How can a binder grip a surface where small nonpolar patches lie among charged side chains and exposed backbone? That is the problem posed by this site on the bacterial iron donor protein CyaY, where a helix rich in aspartate and arginine runs beside a glycine-containing loop. Covering nonpolar atoms is generally favorable, but polar groups stripped of water need new partners.

The target sequence is: MSSEGISERDFERAADDTLRLLERALDGVDGLEVDLQMGVLTVEFGDGTKYVINSHRAARQIWMAAERTAWHFDPREGGARWQASKDGAELWTTVEGVLSRKLGSPVELPR

The binder is a nanobody, numbered sequentially along its chain, and starts as: QVQLVESGGGLVQPGRSLRLSCAASGYTISLGVMAWYRQAPGKQRELVASIYPSGFTYYADSVKGRFTISRDNGKNTVYLQMNSLKPEDTAVYYCNVVNSDYWGQGTQVTVSS

Predicted starting complex, target first:
């Protein structure tokens, strides 16, 4: 039951801030290039692989495509937190996980 | 090390105001999402208000229009102005860096006649 009535405007502001925070954190990680354009955060690795994290306004979710799978993150607490609708996985921890697996060493993003 | 120290709580009558402060050290408050949470006895902690690096603010429906979150980046301090206080606002109020283990000790707010 979705009782979290985040407005589209609040969603857009919170999601935009979240993607910008992720871009800044990712910019410090060796072994990848990050770019944020028009709500689409692209992470590219040396082998040409790309992971994508973007906001989806109509769904009021942040979506992530990586490792041939997708995560759909719902905003919690007005967009202060983001959790996957399927299993509750937290956005930042999930990003750390996919990067750690891809790069072969632990990645810890600054918050 | 990161420290968050709340102050400004107290006992007040319904309809009065309080201003809470959260002084941060070891963390630059403009770089993350700062939030006030509250927890009443026997209840789950709930978000009250948050302020984002961009200056965007968000409020729980129960406090919207009565509470205002703000910050002074020069003093590295987050504030919560609480107006028109009600008995249901009674709780321990905590400052938090969202998505972190960084919490303050909490400050008690009691609204009672």
């Amino acid at each position: 039951m979705s009782s979290e009535g985040i407005s589209e405007r609040d969603f857009e502001r919170a999601a935009d801030d979240t993607l910008r925070l992720l871009e800044r954190a990712l910019d410090g990680v060796d072994g990848l290039e990050v770019d944020l354009q028009m709500g689409v955060l692209t992470v590219e690795f040396g082998d040409g692989t790309k992971y994508v994290i973007n906001s989806h306004r109509a769904a009021r979710q942040i979506w992530m495509a990586a490792e041939r799978t997708a995560w759909h993150f719902d905003p919690r607490e007005g967009g202060a937190r983001w959790q996957a609708s399927k299993d509750g996985a937290e956005l930042w921890t999930t990003v750390e996980g996919v990067l750690s697996r891809k790069l072969g060493s632990p990645v810890e993003l600054p918050r | 090390q990161v420290q968050l120290v709340e102050s400004g709580g107290g006992l007040v009558q319904p309809g009065r105001s309080l201003r809470l402060s959260c002084a941060a050290s070891g963390y630059t408050i403009s770089l993350g999402v700062m939030a006030w949470y509250r927890q009443a006895p026997g209840k789950q902690r709930e978000l009250v208000a948050s302020i984002y690096p961009s200056g965007f603010t968000y409020y729980a429906d129960s406090v919207k229009g009565r509470f205002t979150i703000s910050r002074d980046n020069g003093k590295n301090t987050v504030y919560l102005q609480m107006n028109s206080l009600k008995p249901e606002d009674t709780a321990v109020y905590y400052c938090n860096v969202v998505n972190s283990d960084y919490w303050g000790q909490g400050t008690q707010v009691t609204v009672s006649s």

All structures and binding changes here are computed predictions, not experimental observations. Each variant is compared with the baseline, the best design so far.

Binder F56, in CDR2, rests against D10, R13 and A14 on the target helix. What does the swap F56L do?

Result: It ranks far worse, and the complex cannot be modelled with confidence. Leucine may be unable to replace the broad ring with the neighboring binder residues as they stand.

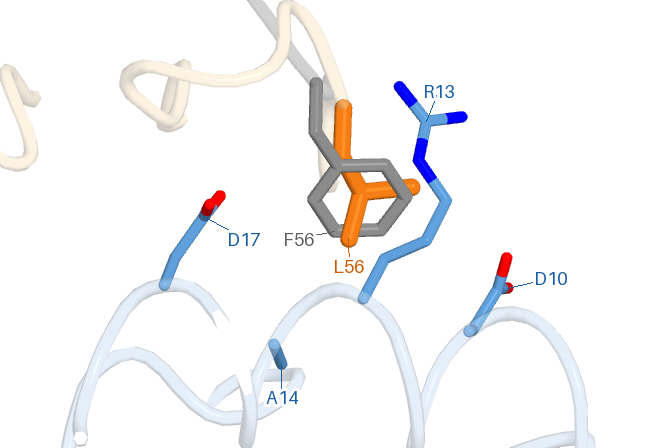
F56L near target D10, R13, A14 and D17, with the old side chain gray, the new one orange and target residues blue. Only one of the repeated predictions is pictured each time, with dashes for its possible hydrogen bonds; only those that persist from model to model count as bonds in the text.

How does F56V fare, replacing the same ring against target D10, R13 and A14 with valine?

Result: It is predicted to be very harmful, and no reliable binding arrangement emerges. Valine is short and branches next to the backbone, so it plausibly fits this patch poorly.

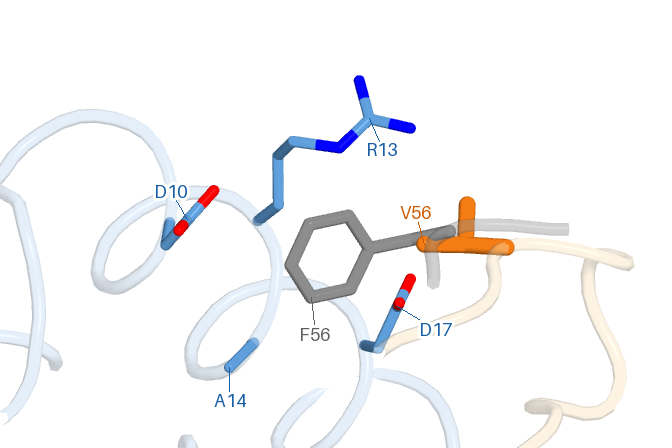
F56V beside target D10, R13, A14 and D17.

Binder Y27, in CDR1, hydrogen-bonds to the backbone of target R111, while Y58, in CDR2, lies against target E77 and G78. What follows from Y27F with Y58R?

Result: The pair greatly underperforms in silico, leaving the binder's placement uncertain. Loss of the hydroxyl at 27, loss of the tyrosine at 58, or both could be responsible.

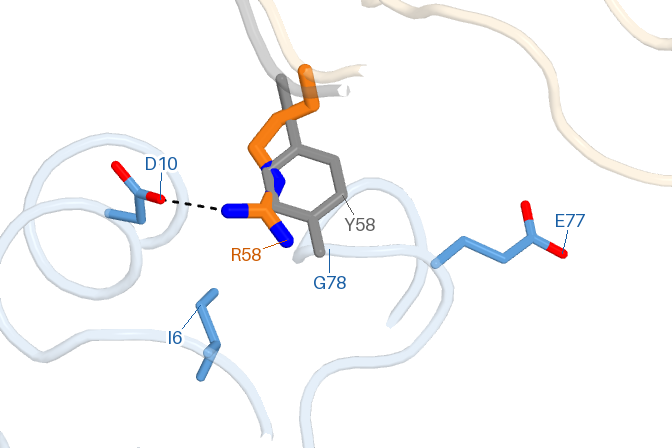
Y58R with target I6, D10, E77 and G78.

Binder L31, in CDR1, touches target R24. How does L31H compare?

Result: This variant ranks better and becomes the baseline. H31 keeps the contact and hydrogen-bonds to R24 through both side chain and backbone. Elsewhere, binder Y37 gains a hydrogen bond to target R81, and binder F56 loses touch with target A14. Neutral histidine can accept a hydrogen bond, which may make it a better neighbor for arginine.

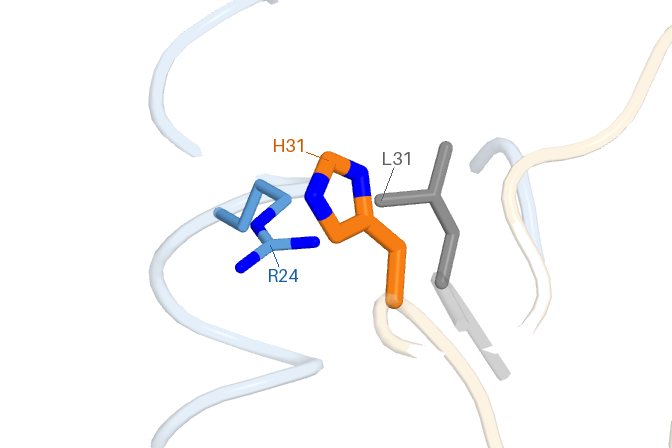
L31H next to target R24.

In CDR2, binder Y52 contacts target A14, D17 and G79 and hydrogen-bonds to the backbone of G78, G79 and A80. Binder F56 touches target D10 and R13. What happens with Y52H and F56R together?

Result: The pair is predicted to improve binding, and both swaps are kept. H52 touches only target A80. R56 lies against target R13 and A14, forms a salt bridge with D17 and hydrogen-bonds to the G78 backbone. Binder H31 loses a hydrogen bond to target R24. The new charge pairing may offset the lost bonds, but neither swap can be credited alone.

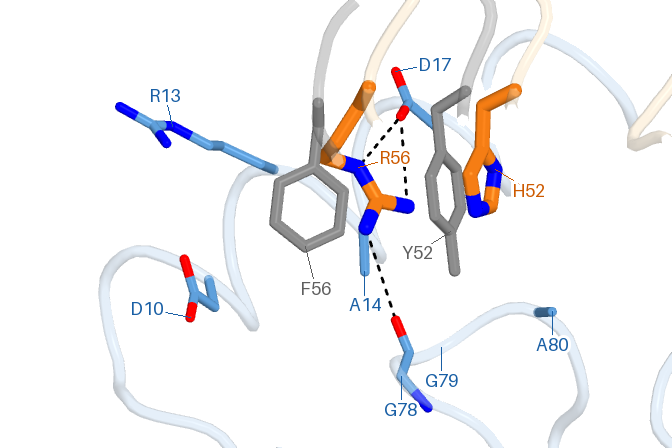
Y52H and F56R among target R13, A14, D17, G78 and A80.

Binder V33, in CDR1, only grazes target L21 and A80. What is the effect of V33I?

Result: It is predicted to be harmless, ranking about the same, and V33 stays. Isoleucine makes fuller contact with both target residues, but this apparently adds little.

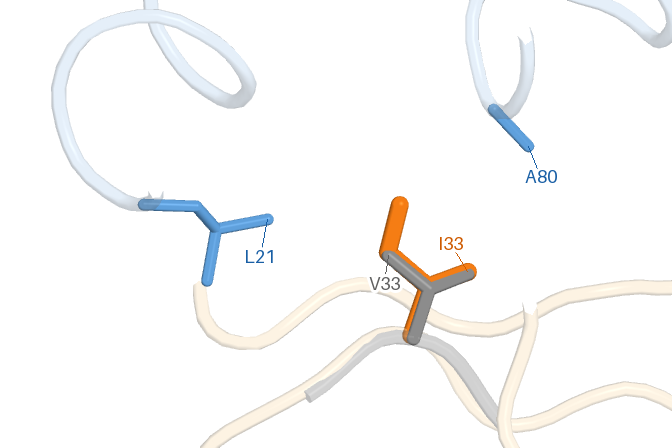
V33I with target L21 and A80.

Binder R56 pairs with target D17, bonds to the G78 backbone and touches R13 and A14. How does R56L fare?

Result: It outperforms the baseline in silico and is carried forward. L56 gives up both polar links and settles against target D10, R13 and A14. Binder H52 gains contact with target A14, binder P53 with target D17, and the backbone of binder S54 hydrogen-bonds to target R13. Close nonpolar packing may be worth more here than a salt bridge that competes with water. Leucine did very poorly here in the starting design, which had L31 and Y52, so its value depends on the rest of the binder.

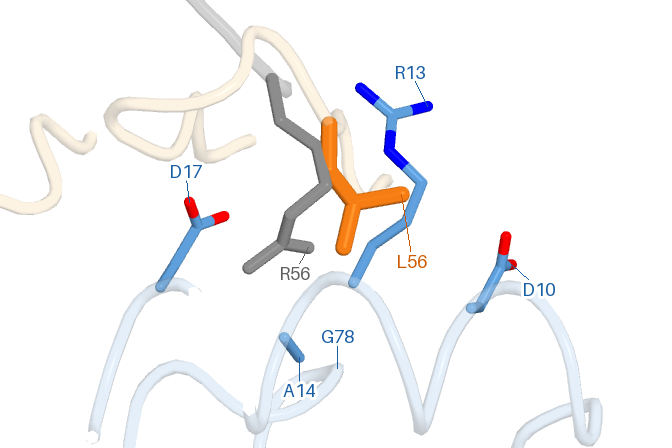
R56L with target D10, R13, A14, D17 and G78.

Binder Y58 rests on target E77 and G78. Binder N99, in CDR3, hydrogen-bonds to target R81 and the A80 backbone, and through its own backbone to R111. What do Y58F and N99S do together?

Result: They are predicted to impair binding severely. F58 keeps the ring's contacts. S99 retains the link to target R111 and bonds to E90, but no longer to A80 or R81. Those lost bonds are a likely cause, though the missing hydroxyl at 58 could also matter.

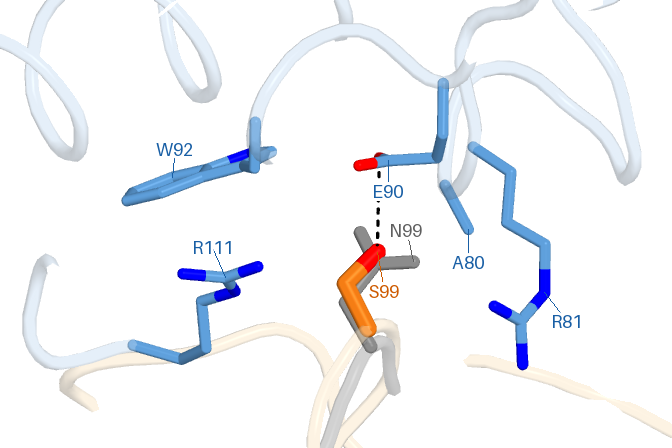
N99S among target A80, R81, E90 and R111.

Binder G32, in CDR1, is only just in reach of target L21. What comes of G32I?

Result: The variant ranks far worse. I32 meets target L21, but binder P53 loses its own contact there, and binder S54 loses its backbone hydrogen bond to target D17. Bulk in place of glycine probably displaces CDR2.

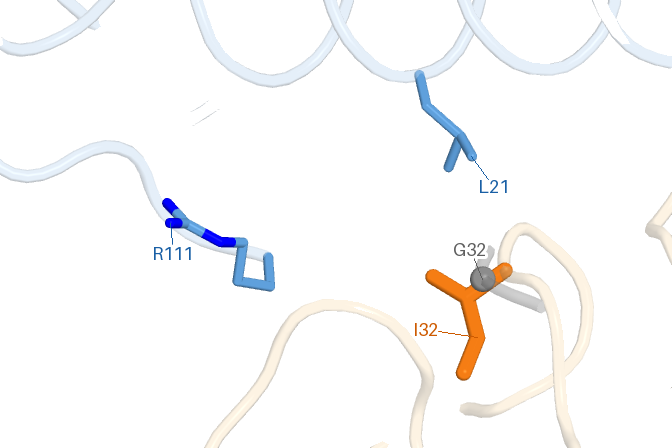
G32I with target L21 and R111.

Binder V33 sits at the fringe of target L21 and A80. How does V33L compare?

Result: It underperforms in silico. L33 contacts target A80 and binder N99 gains contact with target R111, but binder H52 and N99 lose their links to A80, and binder Y37 its hydrogen bond to target E77. Since the equally large isoleucine is tolerated, leucine's shape is the likely trouble.

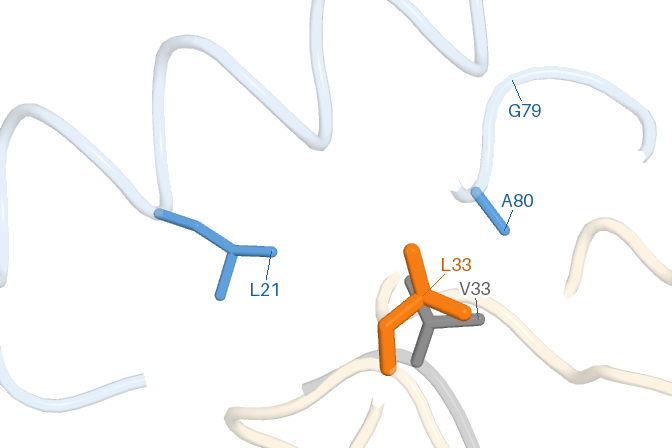
V33L near target L21, G79 and A80.

Binder Y58 covers target E77 and G78, and binder N99 bonds to target A80, R81 and R111. What is the outcome of Y58N with N99Y?

Result: The combination is predicted to be very harmful. Y99 spreads over target R81, E90, W92 and R111 and hydrogen-bonds to E90 and the W82 backbone, while binder H31 regains a bond to target R24. However, the original bonds at 99 vanish, and N58 touches only target G78. The new contacts seem not to repay the losses, though the swaps cannot be judged separately.

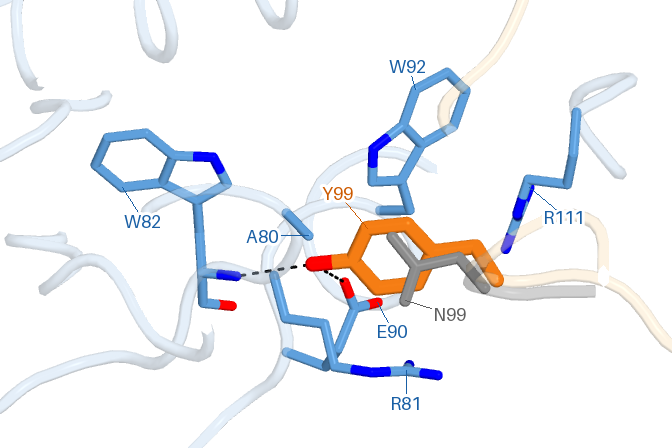
N99Y among target R81, W82, E90, W92 and R111.

Binder H52 now touches target A14, G79 and A80. What does H52F do?

Result: It is predicted to be helpful and joins the baseline. F52 keeps those contacts and adds target D17. A larger, nonpolar ring probably fills the space between helix and loop better, and suits its alanine and glycine lining.

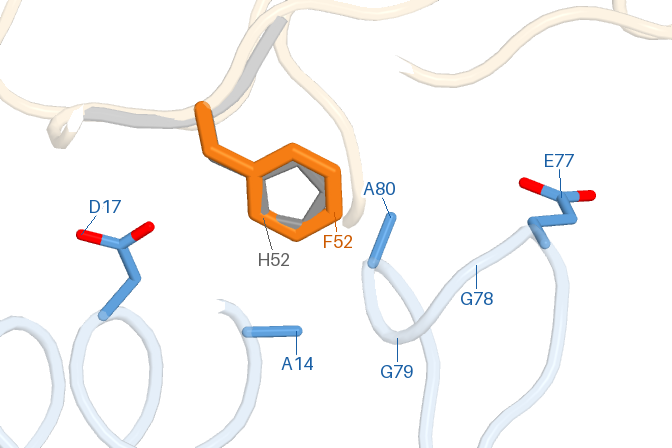
H52F with target A14, D17, G79 and A80.

Binder P53, in CDR2, sits against target D17 and L21, while binder N99 bonds to target A80, R81 and R111. How do P53K and N99T fare together?

Result: They rank far worse. K53 makes a backbone hydrogen bond to target D17 but brings its positive charge near R24. T99 touches target W92 and bonds to R111, abandoning A80 and R81. Binder Y37 gains contact with target E77. Charge repulsion and the lost bonds may both contribute.

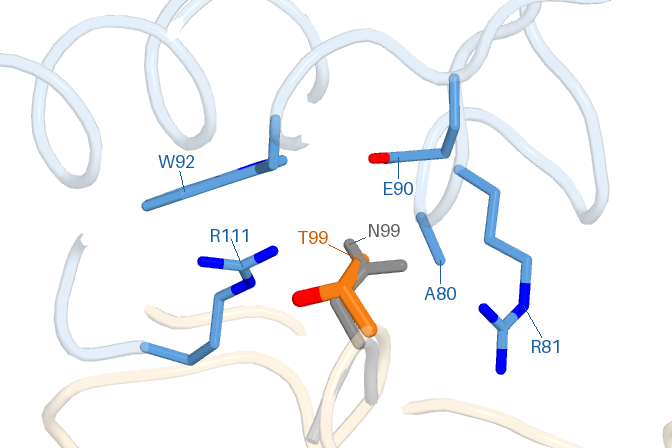
N99T near target A80, R81, W92 and R111.

Binder L56 lies across target D10, R13 and A14. What happens with its isomer, in the swap L56I?

Result: Predicted binding is sharply impaired. I56 keeps target R13 and A14 but loses D10. Like valine, isoleucine branches next to the backbone, a shape that appears ill suited to this patch.

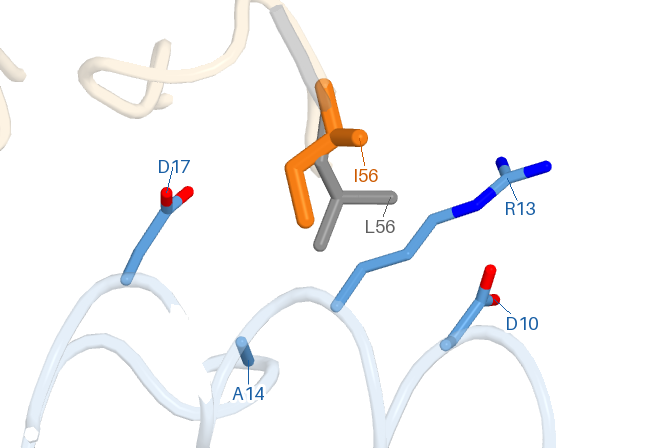
L56I beside target D10, R13, A14 and D17.

Binder P53 contacts target D17 and L21. What is the effect of P53F?

Result: It ranks worse. F53 keeps both contacts, reaches target R20 and R24, and hydrogen-bonds to D17 through its backbone, while binder N99 gains contact with target R111. These gains do not explain the decline. Proline's rigidity may help hold CDR2 in shape.

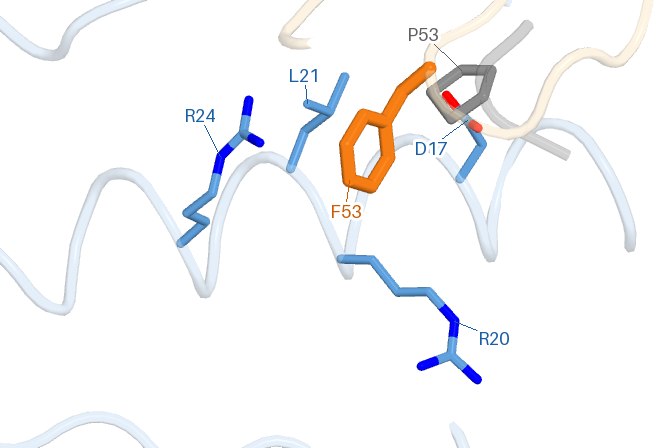
P53F with target D17, R20, L21 and R24.

Binder F52 sits among target A14, D17, G79 and A80. How does adding a hydroxyl with F52Y change things?

Result: The variant underperforms by a wide margin in silico. Y52 hydrogen-bonds to the backbone of target G79 and A80 but no longer nestles against A14 or A80. Binder S54 loses its backbone bond to target D17, and binder N99 its bond to target A80. Accommodating the hydroxyl may shift the ring and its neighbors. The very poor F56L variant also combined Y52 with L56, suggesting that these two are mismatched.

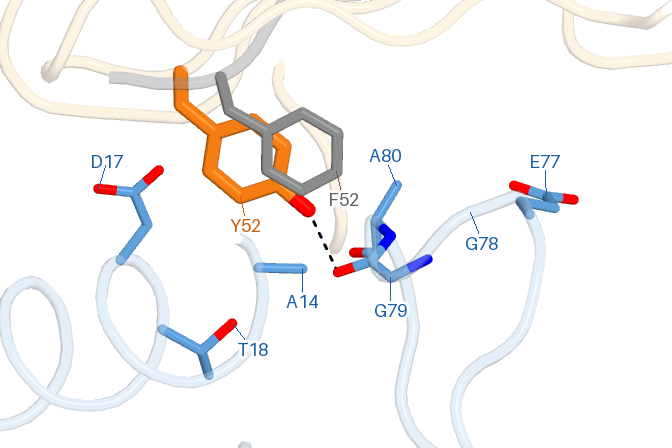
F52Y among target A14, D17, G79 and A80.

What does P53L do, putting leucine where the binder's proline meets target D17 and L21?

Result: It is predicted to be harmful. L53 touches the same residues, and binder Y37 gains contact with target E77, so the contacts offer no explanation. Losing proline's constraint on the backbone is again a plausible cause.

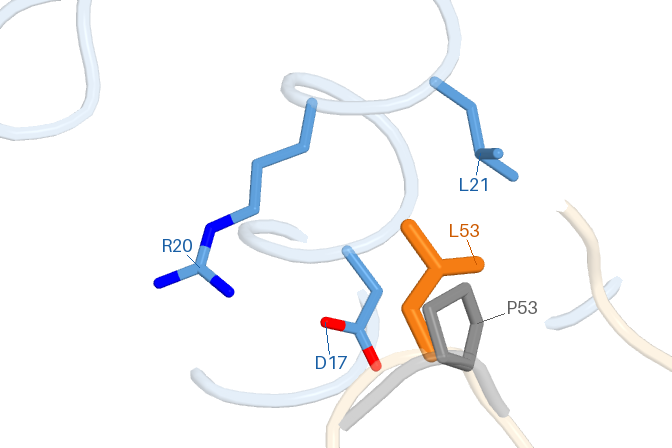
P53L near target D17, R20 and L21.

Binder Y27 lies against target R111 and hydrogen-bonds to its backbone. How does Y27Q compare?

Result: It ranks worse. Q27 loses the bond and scarcely reaches R111. Flexible glutamine probably cannot match a ring that both offers a flat surface and holds a hydroxyl in place.

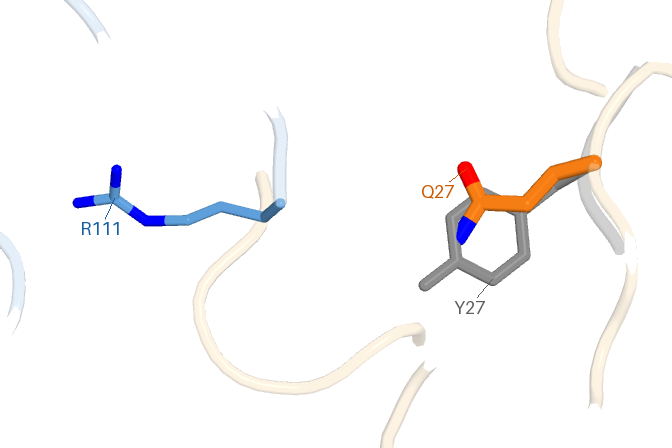
Y27Q next to target R111.

The best design overall is the baseline reached with H52F. It differs from the start by L31H, Y52F and F56L, ranks far better, and has a confidently predicted interface.

Its sequence is: QVQLVESGGGLVQPGRSLRLSCAASGYTISHGVMAWYRQAPGKQRELVASIFPSGLTYYADSVKGRFTISRDNGKNTVYLQMNSLKPEDTAVYYCNVVNSDYWGQGTQVTVSS

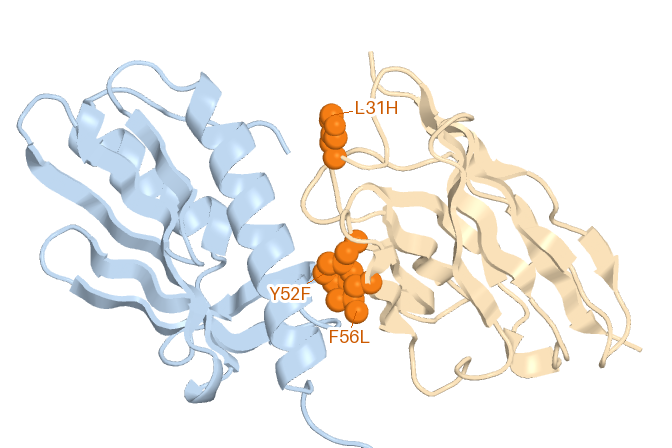
The whole final complex, with the target pale blue, the binder pale orange and side chains that differ from the start as orange spheres.

Against this target, the predictions favor a closely fitted, largely nonpolar CDR2. That means phenylalanine at binder position 52 between the target's helix and loop, proline at 53 against target D17 and L21, and leucine at 56 across target D10, R13 and A14. These choices appear coupled, since L56 does well beside H52 or F52 and poorly beside Y52.

Around that core, the predictions favor well-placed polar and aromatic groups. Binder S54 hydrogen-bonds to target D17, framework Y37 to target E77 and R81, and binder N99 to target A80, R81 and R111. Binder Y27 holds target R111, and binder Y58 covers target E77 and G78. The case for Y58 and N99 is less certain, because they change only in paired swaps. Histidine is preferred to leucine at 31, beside target R24, although its hydrogen bonds do not persist in the final model.

The predictions disfavor isoleucine at binder position 32, leucine at 33, valine or isoleucine at 56, a hydroxyl on the ring at 52 alongside L56, and every tested replacement for P53. Extra contacts at one position tend not to pay when they cost neighboring residues their hold on target D17, L21 or A80.